Scientist: The target is a cupin domain-containing protein from Spirosomataceae, possibly just one domain of it.

Target sequence: MSRTDALSPEQLREELEENTQNQSVGDTLLFENDKVKVWHICLQPGERIHYHRHNYDYFWTVLQDGQGVSNQEDGSQVSFTFKKGQTSFQNIIEQGSSIHDLKNTGTGILEFITTELK

Starting binder sequence: QRYTATVEFDDDNGGTAEIEFDDGSEYYATLDADGNISFEYDDDLDDDEIEYIYAVIIYILFNPV

Structure prediction before any mutation:
Amino acid sequence: MSRTDALSPEQLREELEENTQNQSVGDTLLFENDKVKVWHICLQPGERIHYHRHNYDYFWTVLQDGQGVSNQEDGSQVSFTFKKGQTSFQNIIEQGSSIHDLKNTGTGILEFITTELK
Amino acid sequence: QRYTATVEFDDDNGGTAEIEFDDGSEYYATLDADGNISFEYDDDLDDDEIEYIYAVIIYILFNPV
């Protein structure tokens, strides 16, 4: 079942402004040393991770099939259908820092492990 | 320029992206299991436009979280 609710454009701009330096890229920090940070993201239906900024290279793995919507810095919006096991690496050093949010728009848990490389 | 997009990932770590920019232009991209990206575009695009659209495609496919 799809959902269509999103924050208003004004609410999104306010959150973005409040979170321009928010480097918490997950819900729970599972592990950290001099080399890595490992995060868990676990969103129940309708829950969001607020705008957060990636300043490190990172990779992420999808733990459950799911659906999400991500708002970008400029207000652009991307809808995703995720598959369990999907893993990808993002080269932030080469491509530049990014900031976005994510909402679980599916009916199950949307869940990831994200590893940042310091 | 703003856009809306729909990305569907499949079981083989690949996927598809459909992108609509605010000017109404639309693009369709495929990511295969080996990480190769192809996208369909109008032959009228110049090199800068192609680079920009490709960068957006790479960003949305690899940076959802």

Colleague: Every structure and outcome here is a computed prediction, with nothing measured in an assay.

Scientist: Would ordering Y to K at position 3 with A to I at 5 give me a better binder?

Colleague: No, a far worse one is predicted. The binder's Y3 and A5 lie in its first strand, pairing backbones with target Q77 and S79 and resting against S76 and V78. The variant has no reliable placement, so the cause is unclear.

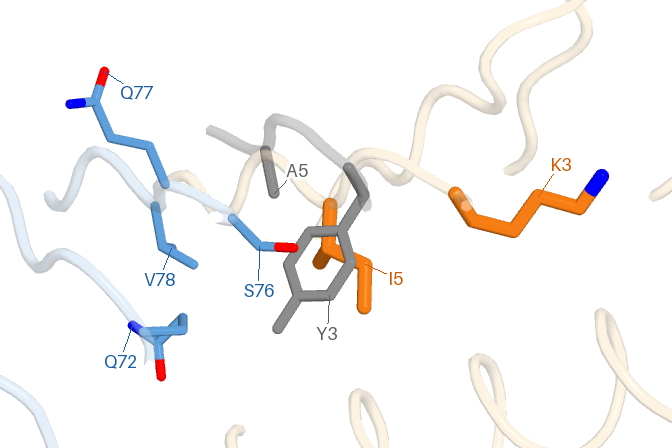
Y to K at 3 and A to I at 5, overlaid on the parent's pose near target S76, Q77 and V78, with old side chains gray, new ones orange and target residues blue. In every panel, a dashed line is a polar contact in that particular model; only those that persist from model to model count as bonds in the text.

Scientist: Can you tell me whether V to W at position 7, N to G at 13, F to W at 62 and V to A at 65 damage the interface?

Colleague: Yes, binding likely suffers greatly, and no dependable complex emerges. The binder's V7 sits against target F80, where tryptophan may be too large. Its terminal V65 nestles against target W60 and F112, where alanine would fill less space. Neither explanation is isolated.

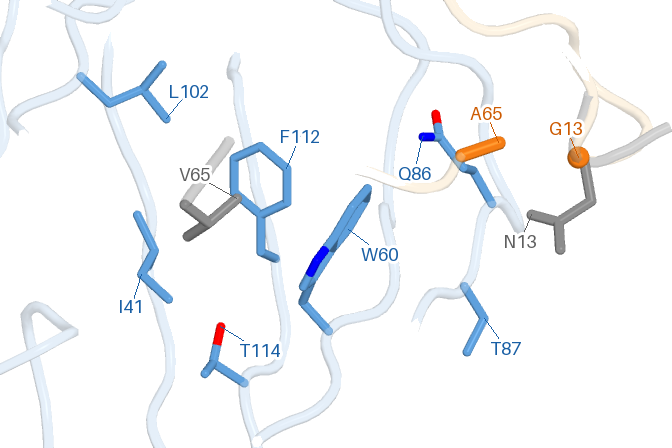
V to A at 65 and N to G at 13, overlaid on the parent's pose near target W60, Q86, T87 and F112.

Scientist: Should I prioritize F to L at position 9 with D to G at 10?

Colleague: No, predicted binding falls sharply, leaving the pose uncertain. The binder's F9 lies against target F80, F82 and Q86, while D10 only grazes K83. Leucine may cover that aromatic patch less well, or glycine may loosen the strand.

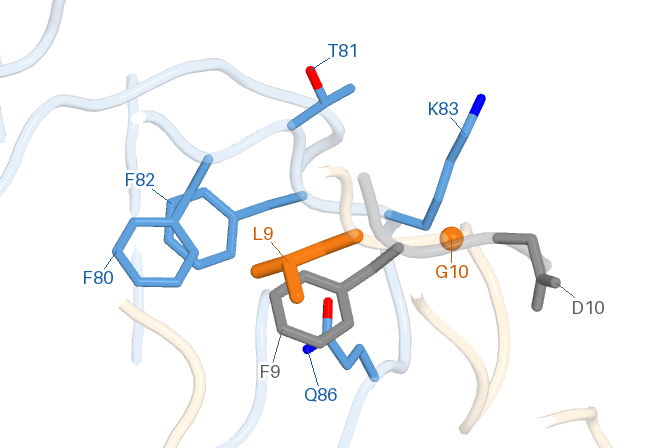
F to L at 9 and D to G at 10, overlaid on the parent's pose near target F80, F82, K83 and Q86.

Scientist: Do Q to M at position 1 and E to P at 8 disrupt association with the target?

Colleague: Yes, severely in the prediction, with no credible pose. The binder's Q1 hardly meets the target, but E8 rests on target T81 within the pairing strand. I suspect proline, which lacks a backbone NH and fits strands poorly.

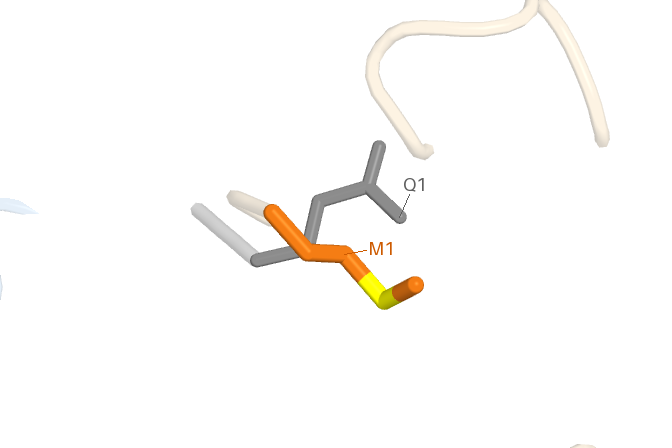
Q to M at 1, overlaid on the parent's pose, with no target residue close enough to draw.

Scientist: Do F to L at position 62 and V to I at 65 weaken or strengthen binding?

Colleague: They weaken predicted binding greatly, and the variant cannot be placed reliably. The backbone of binder F62 hydrogen-bonds to target W60, and that of V65 to H54, Y58 and H100. A bigger terminal side chain might unseat that network.

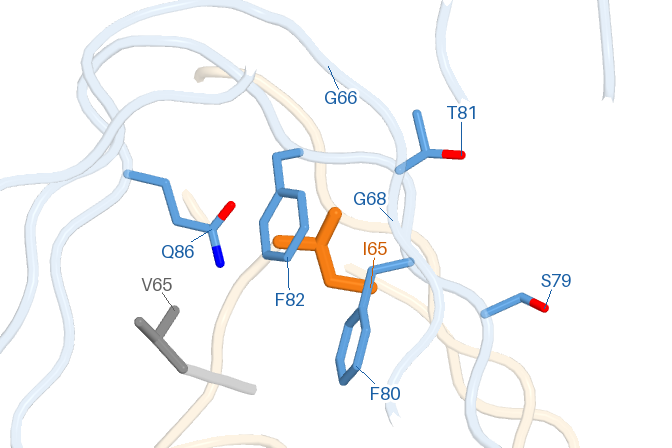
V to I at 65, overlaid on the parent's pose, with target F80, T81, F82 and Q86.

Scientist: Would I get a better binder by ordering I to V at position 60 with L to F at 61?

Colleague: No, an equivalent one is predicted, so the parent sequence stays. In the binder's helix, valine reaches target V78 as isoleucine does, and either residue at 61 only brushes target W60. Binder N63 trades a hydrogen bond to target S98 for one to Q90.

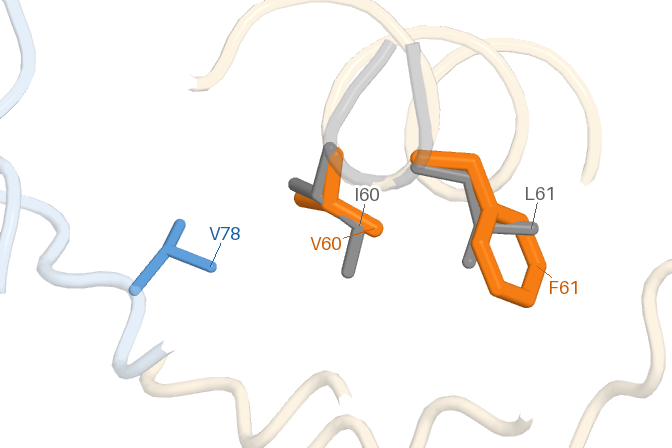
I to V at 60 and L to F at 61, with target V78.

Scientist: Is the interface damaged by Q to M at position 1, F to Y at 9, D to N at 10 and I to V at 37?

Colleague: No, binding likely benefits, and this variant becomes the parent sequence. Binder Y9 keeps phenylalanine's contacts and also reaches target W60, plausibly fitting the aromatic patch better. M1 and N10 remain peripheral and V37 has no steady target contact, but no mutation can take sole credit. Methionine's presence here also points to proline as the earlier problem.

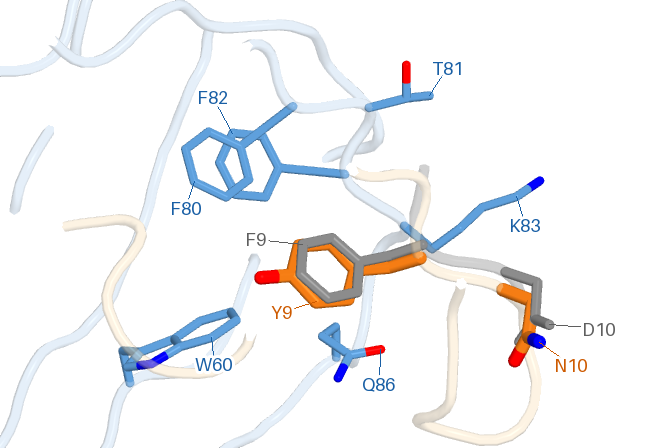
F to Y at 9 and D to N at 10, with target W60, F80, F82, K83 and Q86.

Scientist: Is G to L at position 14, I to L at 60, P to Y at 64 and V to L at 65 a variant to prioritize?

Colleague: No, predicted binding drops steeply. Binder P64 fits against target W60, F80 and F82, whereas tyrosine keeps only F80 of these. L65 reaches target F82 and L102 but loses its backbone bond to H100, and binder Y9 leaves F80 and F82. The bulkier tail seems to displace its neighbors.

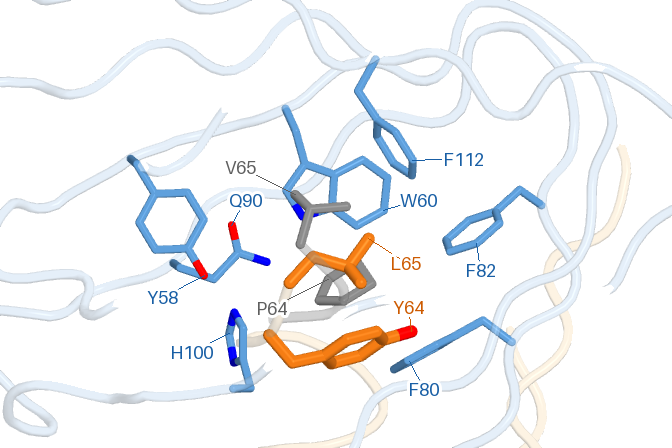
V to L at 65 and P to Y at 64, with target W60, F80, F82, H100 and F112.

Scientist: Is association disrupted by A to I at position 5, Y to F at 9, G to E at 14 and I to M at 60?

Colleague: Yes, it is predicted to be badly disrupted, with no trustworthy pose. Binder A5 and I60 both touch target V78, so changing both might crowd that spot, though this is conjecture.

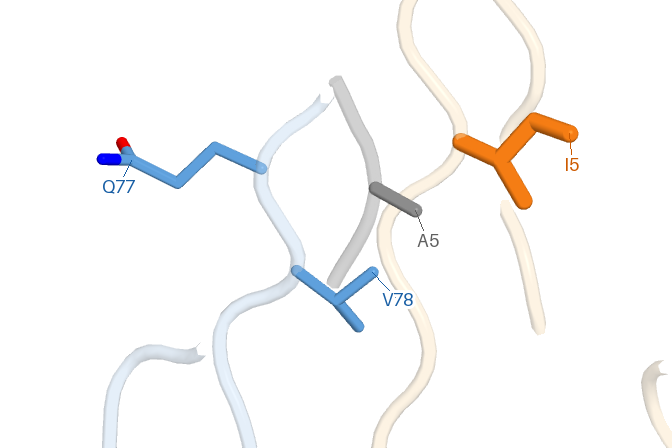
A to I at 5, overlaid on the parent's pose near target Q77 and V78.

Scientist: Do A to I at position 5, Y to F at 9, N to H at 10 and Y to R at 59 weaken or strengthen binding?

Colleague: They weaken it greatly in the prediction. Binder I5 and F9 keep the parent's contacts, so isoleucine can fit, and reaching W60 does not require tyrosine. R59 loses Y59's contacts with target Q72, S98 and H100, and binder F62's backbone bond moves from target W60 to Q90. The helix may have shifted.

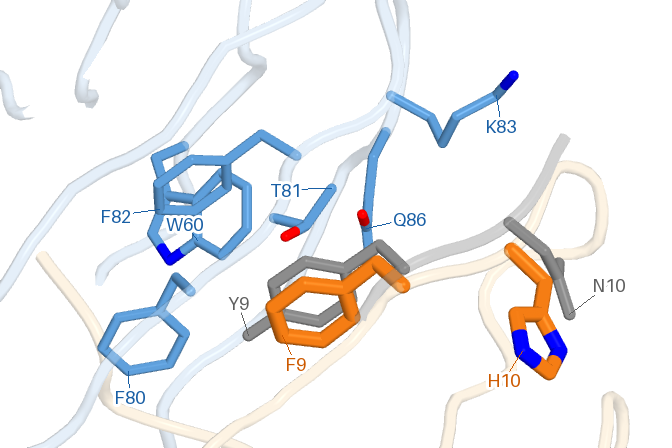
Y to F at 9 and N to H at 10, with target W60, F80, F82, K83 and Q86.

Scientist: Would ordering A to G at position 5, Y to N at 9, L to F at 61 and F to M at 62 improve on what I have?

Colleague: No, a worse binder is predicted. Binder G5 keeps the strand pairing but loses target V78. N9 hydrogen-bonds to target T81 and Q86 while abandoning W60, F80 and F82, and M62 loses the backbone bond to W60. The new polar contacts apparently cannot replace the lost packing.

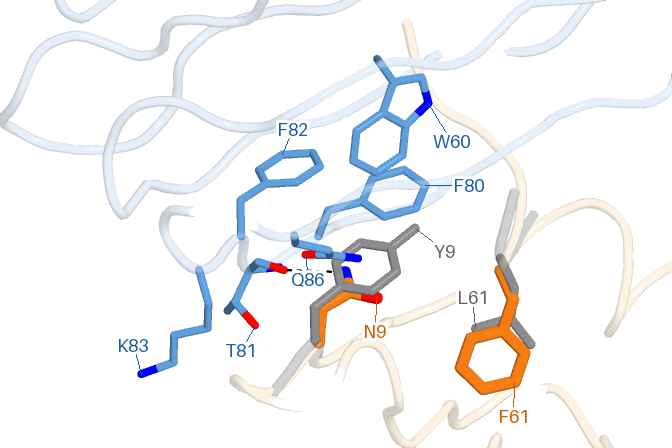
Y to N at 9 and L to F at 61, with target W60, F80, T81, F82 and Q86.

Scientist: Can you say whether Y to E at position 9 with Y to F at 59 damages the interface?

Colleague: Yes, binding likely suffers heavily. Binder E9 hydrogen-bonds to target Q86 but loses the aromatic patch and the backbone pairing with T81, suggesting that a charge suits this spot poorly. F59, lacking the hydroxyl, no longer bonds to target Q72 or H100.

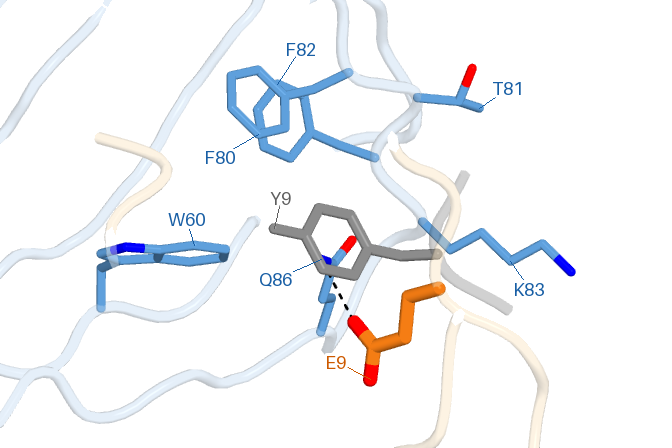
Y to E at 9, with target W60, F80, T81, F82 and Q86.

Scientist: Should I prioritize Y to W at position 3, T to V at 6, V to P at 7 and Y to F at 59?

Colleague: No, predicted binding falls a long way, and the pose is unresolved. Binder V7 pairs its backbone with target S79 and T81. Proline cannot donate a backbone hydrogen bond, making it my main suspect.

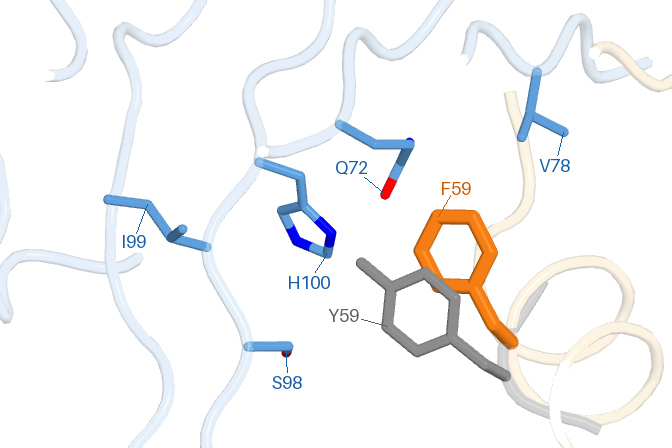
Y to F at 59, overlaid on the parent's pose near target Q72, S98 and H100.

Scientist: Do D to Y at position 34 and Y to D at 59 disrupt association?

Colleague: No, they promote predicted association, and this variant becomes the parent sequence. The contacts do not explain why. Binder loop position 34 has no steady target contact either way, and D59 merely skims target Q72, Q90 and S98, so Y59's hydrogen bonds appear dispensable. Binder V65 exchanges a backbone bond to target Y58 for one to H52.

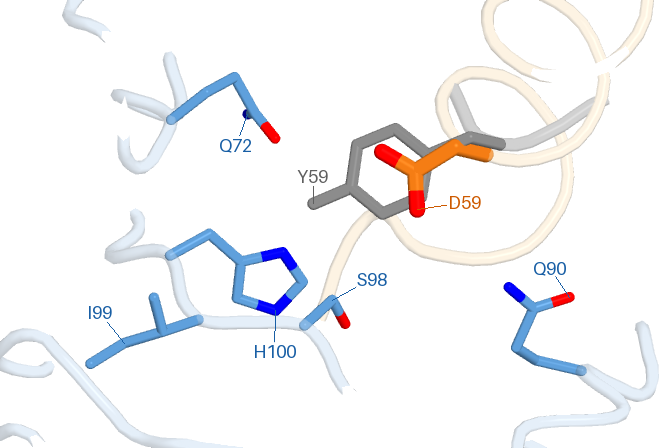
Y to D at 59, with target Q72, Q90, S98 and H100.

Scientist: Do R to Y at position 2 and F to L at 62 weaken or strengthen binding?

Colleague: Neither; predicted binding is steady, and the parent sequence stays. Binder Y2 gives up arginine's hydrogen bond to the backbone of target D74 but lies along D74, G75 and S76. L62 loses target S88 yet keeps Q90 and the backbone bond to W60. That casts suspicion on isoleucine at 65 earlier, albeit in a different parent.

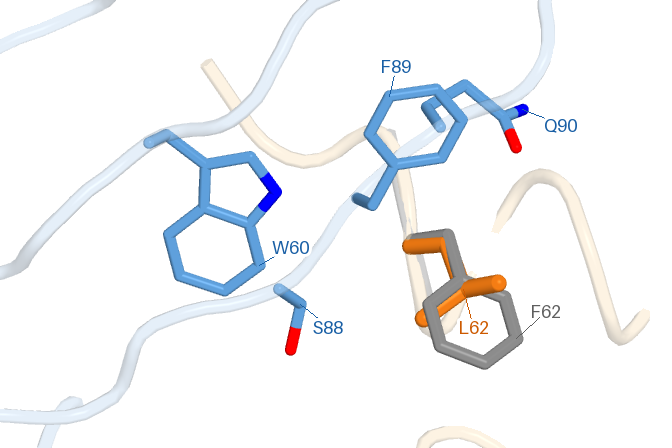
F to L at 62, with target W60, S88 and Q90.

Scientist: Would ordering N to S at position 10 with P to R at 64 give me a better binder?

Colleague: No, a much worse one is predicted. Binder S10 stays peripheral, but R64 rests on target H100 instead of W60, F80 and F82, and binder F62 loses its bond to W60. A long, charged side chain probably cannot replace proline's compact ring among those aromatics.

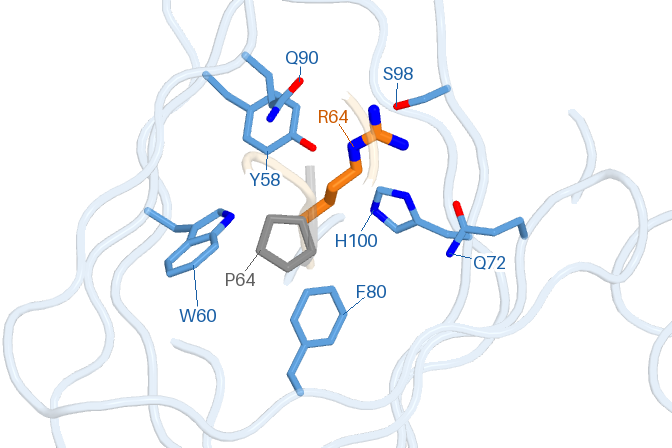
P to R at 64, with target W60, F80 and H100.

Scientist: Do R to K at position 2 and D to N at 11 damage the interface?

Colleague: No, binding likely holds, and the parent sequence stays. Binder K2 touches target D74 and G75 without arginine's hydrogen bond, which again looks expendable. Either residue at loop position 11 only grazes target K83.

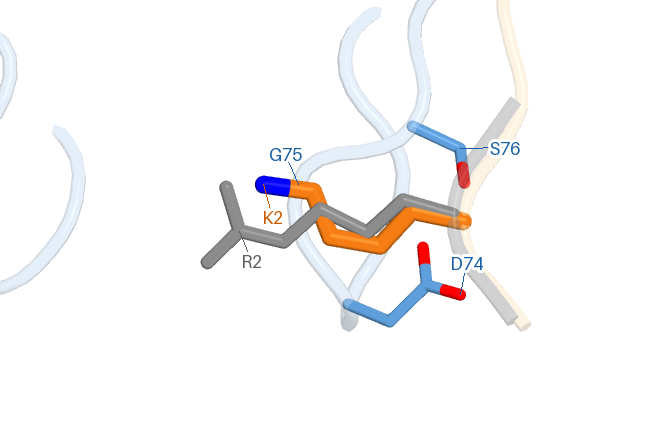
R to K at 2, with target D74, G75 and S76.

Scientist: Should I prioritize Y to I at position 3, A to E at 5, Y to M at 9 and I to R at 60?

Colleague: No, predicted binding falls sharply, with no convincing complex. Binder positions 5 and 60 would bring charges beside hydrophobic target V78, and position 9 loses its ring. Any of these could contribute.

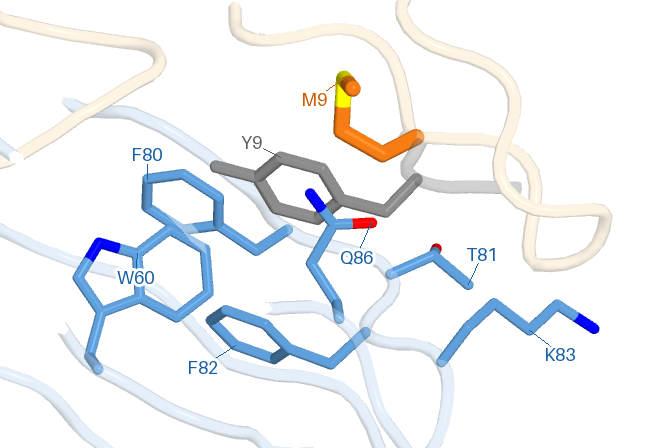
Y to M at 9, overlaid on the parent's pose near target W60, F80, F82 and Q86.

Scientist: Which design is best overall?

Colleague: The one with Q to M at position 1, F to Y at 9, D to N at 10, D to Y at 34, I to V at 37 and Y to D at 59. It is predicted to bind far better than the start, with a confidently modelled interface.

Final binder sequence: MRYTATVEYNDDNGGTAEIEFDDGSEYYATLDAYGNVSFEYDDDLDDDEIEYIYAVIIDILFNPV

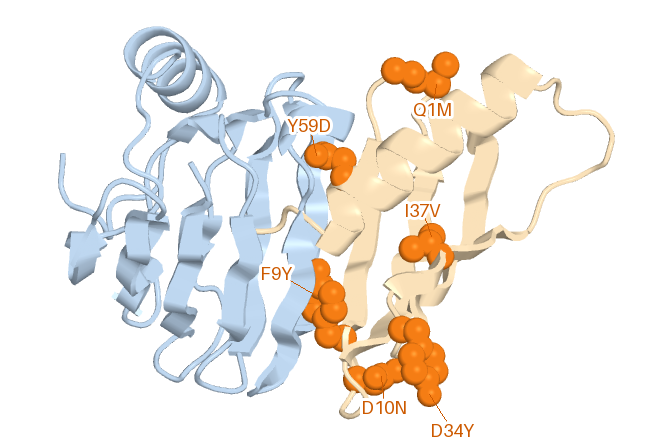
The final complex, with the target pale blue, the binder pale orange and side chains that differ from the start as orange spheres.

Scientist: What does this target want from a binder?

Colleague: The predictions favor a strand that pairs with target Q77, S79 and T81 through binder positions 3, 5, 7 and 9. They favor tyrosine at 3, alanine at 5, valine at 7 and an aromatic ring at 9, where the best design's tyrosine meets target W60, F80 and F82.

At the binder's other end, they favor isoleucine or valine at 60 against target V78, and phenylalanine or leucine at 62, with its backbone bonded to W60. N63 supplies hydrogen bonds to target Y58 and S98. Compact P64 and V65 fit among the target's aromatics, with the terminal backbone bonded to H52, H54 and H100. Binder positions 2, 11 and 61 look more forgiving.

Although the mutations come in groups, the predictions argue against proline in the pairing strand, a small polar or charged residue at 9, a bulky or charged one at 64, and resizing the valine at 65.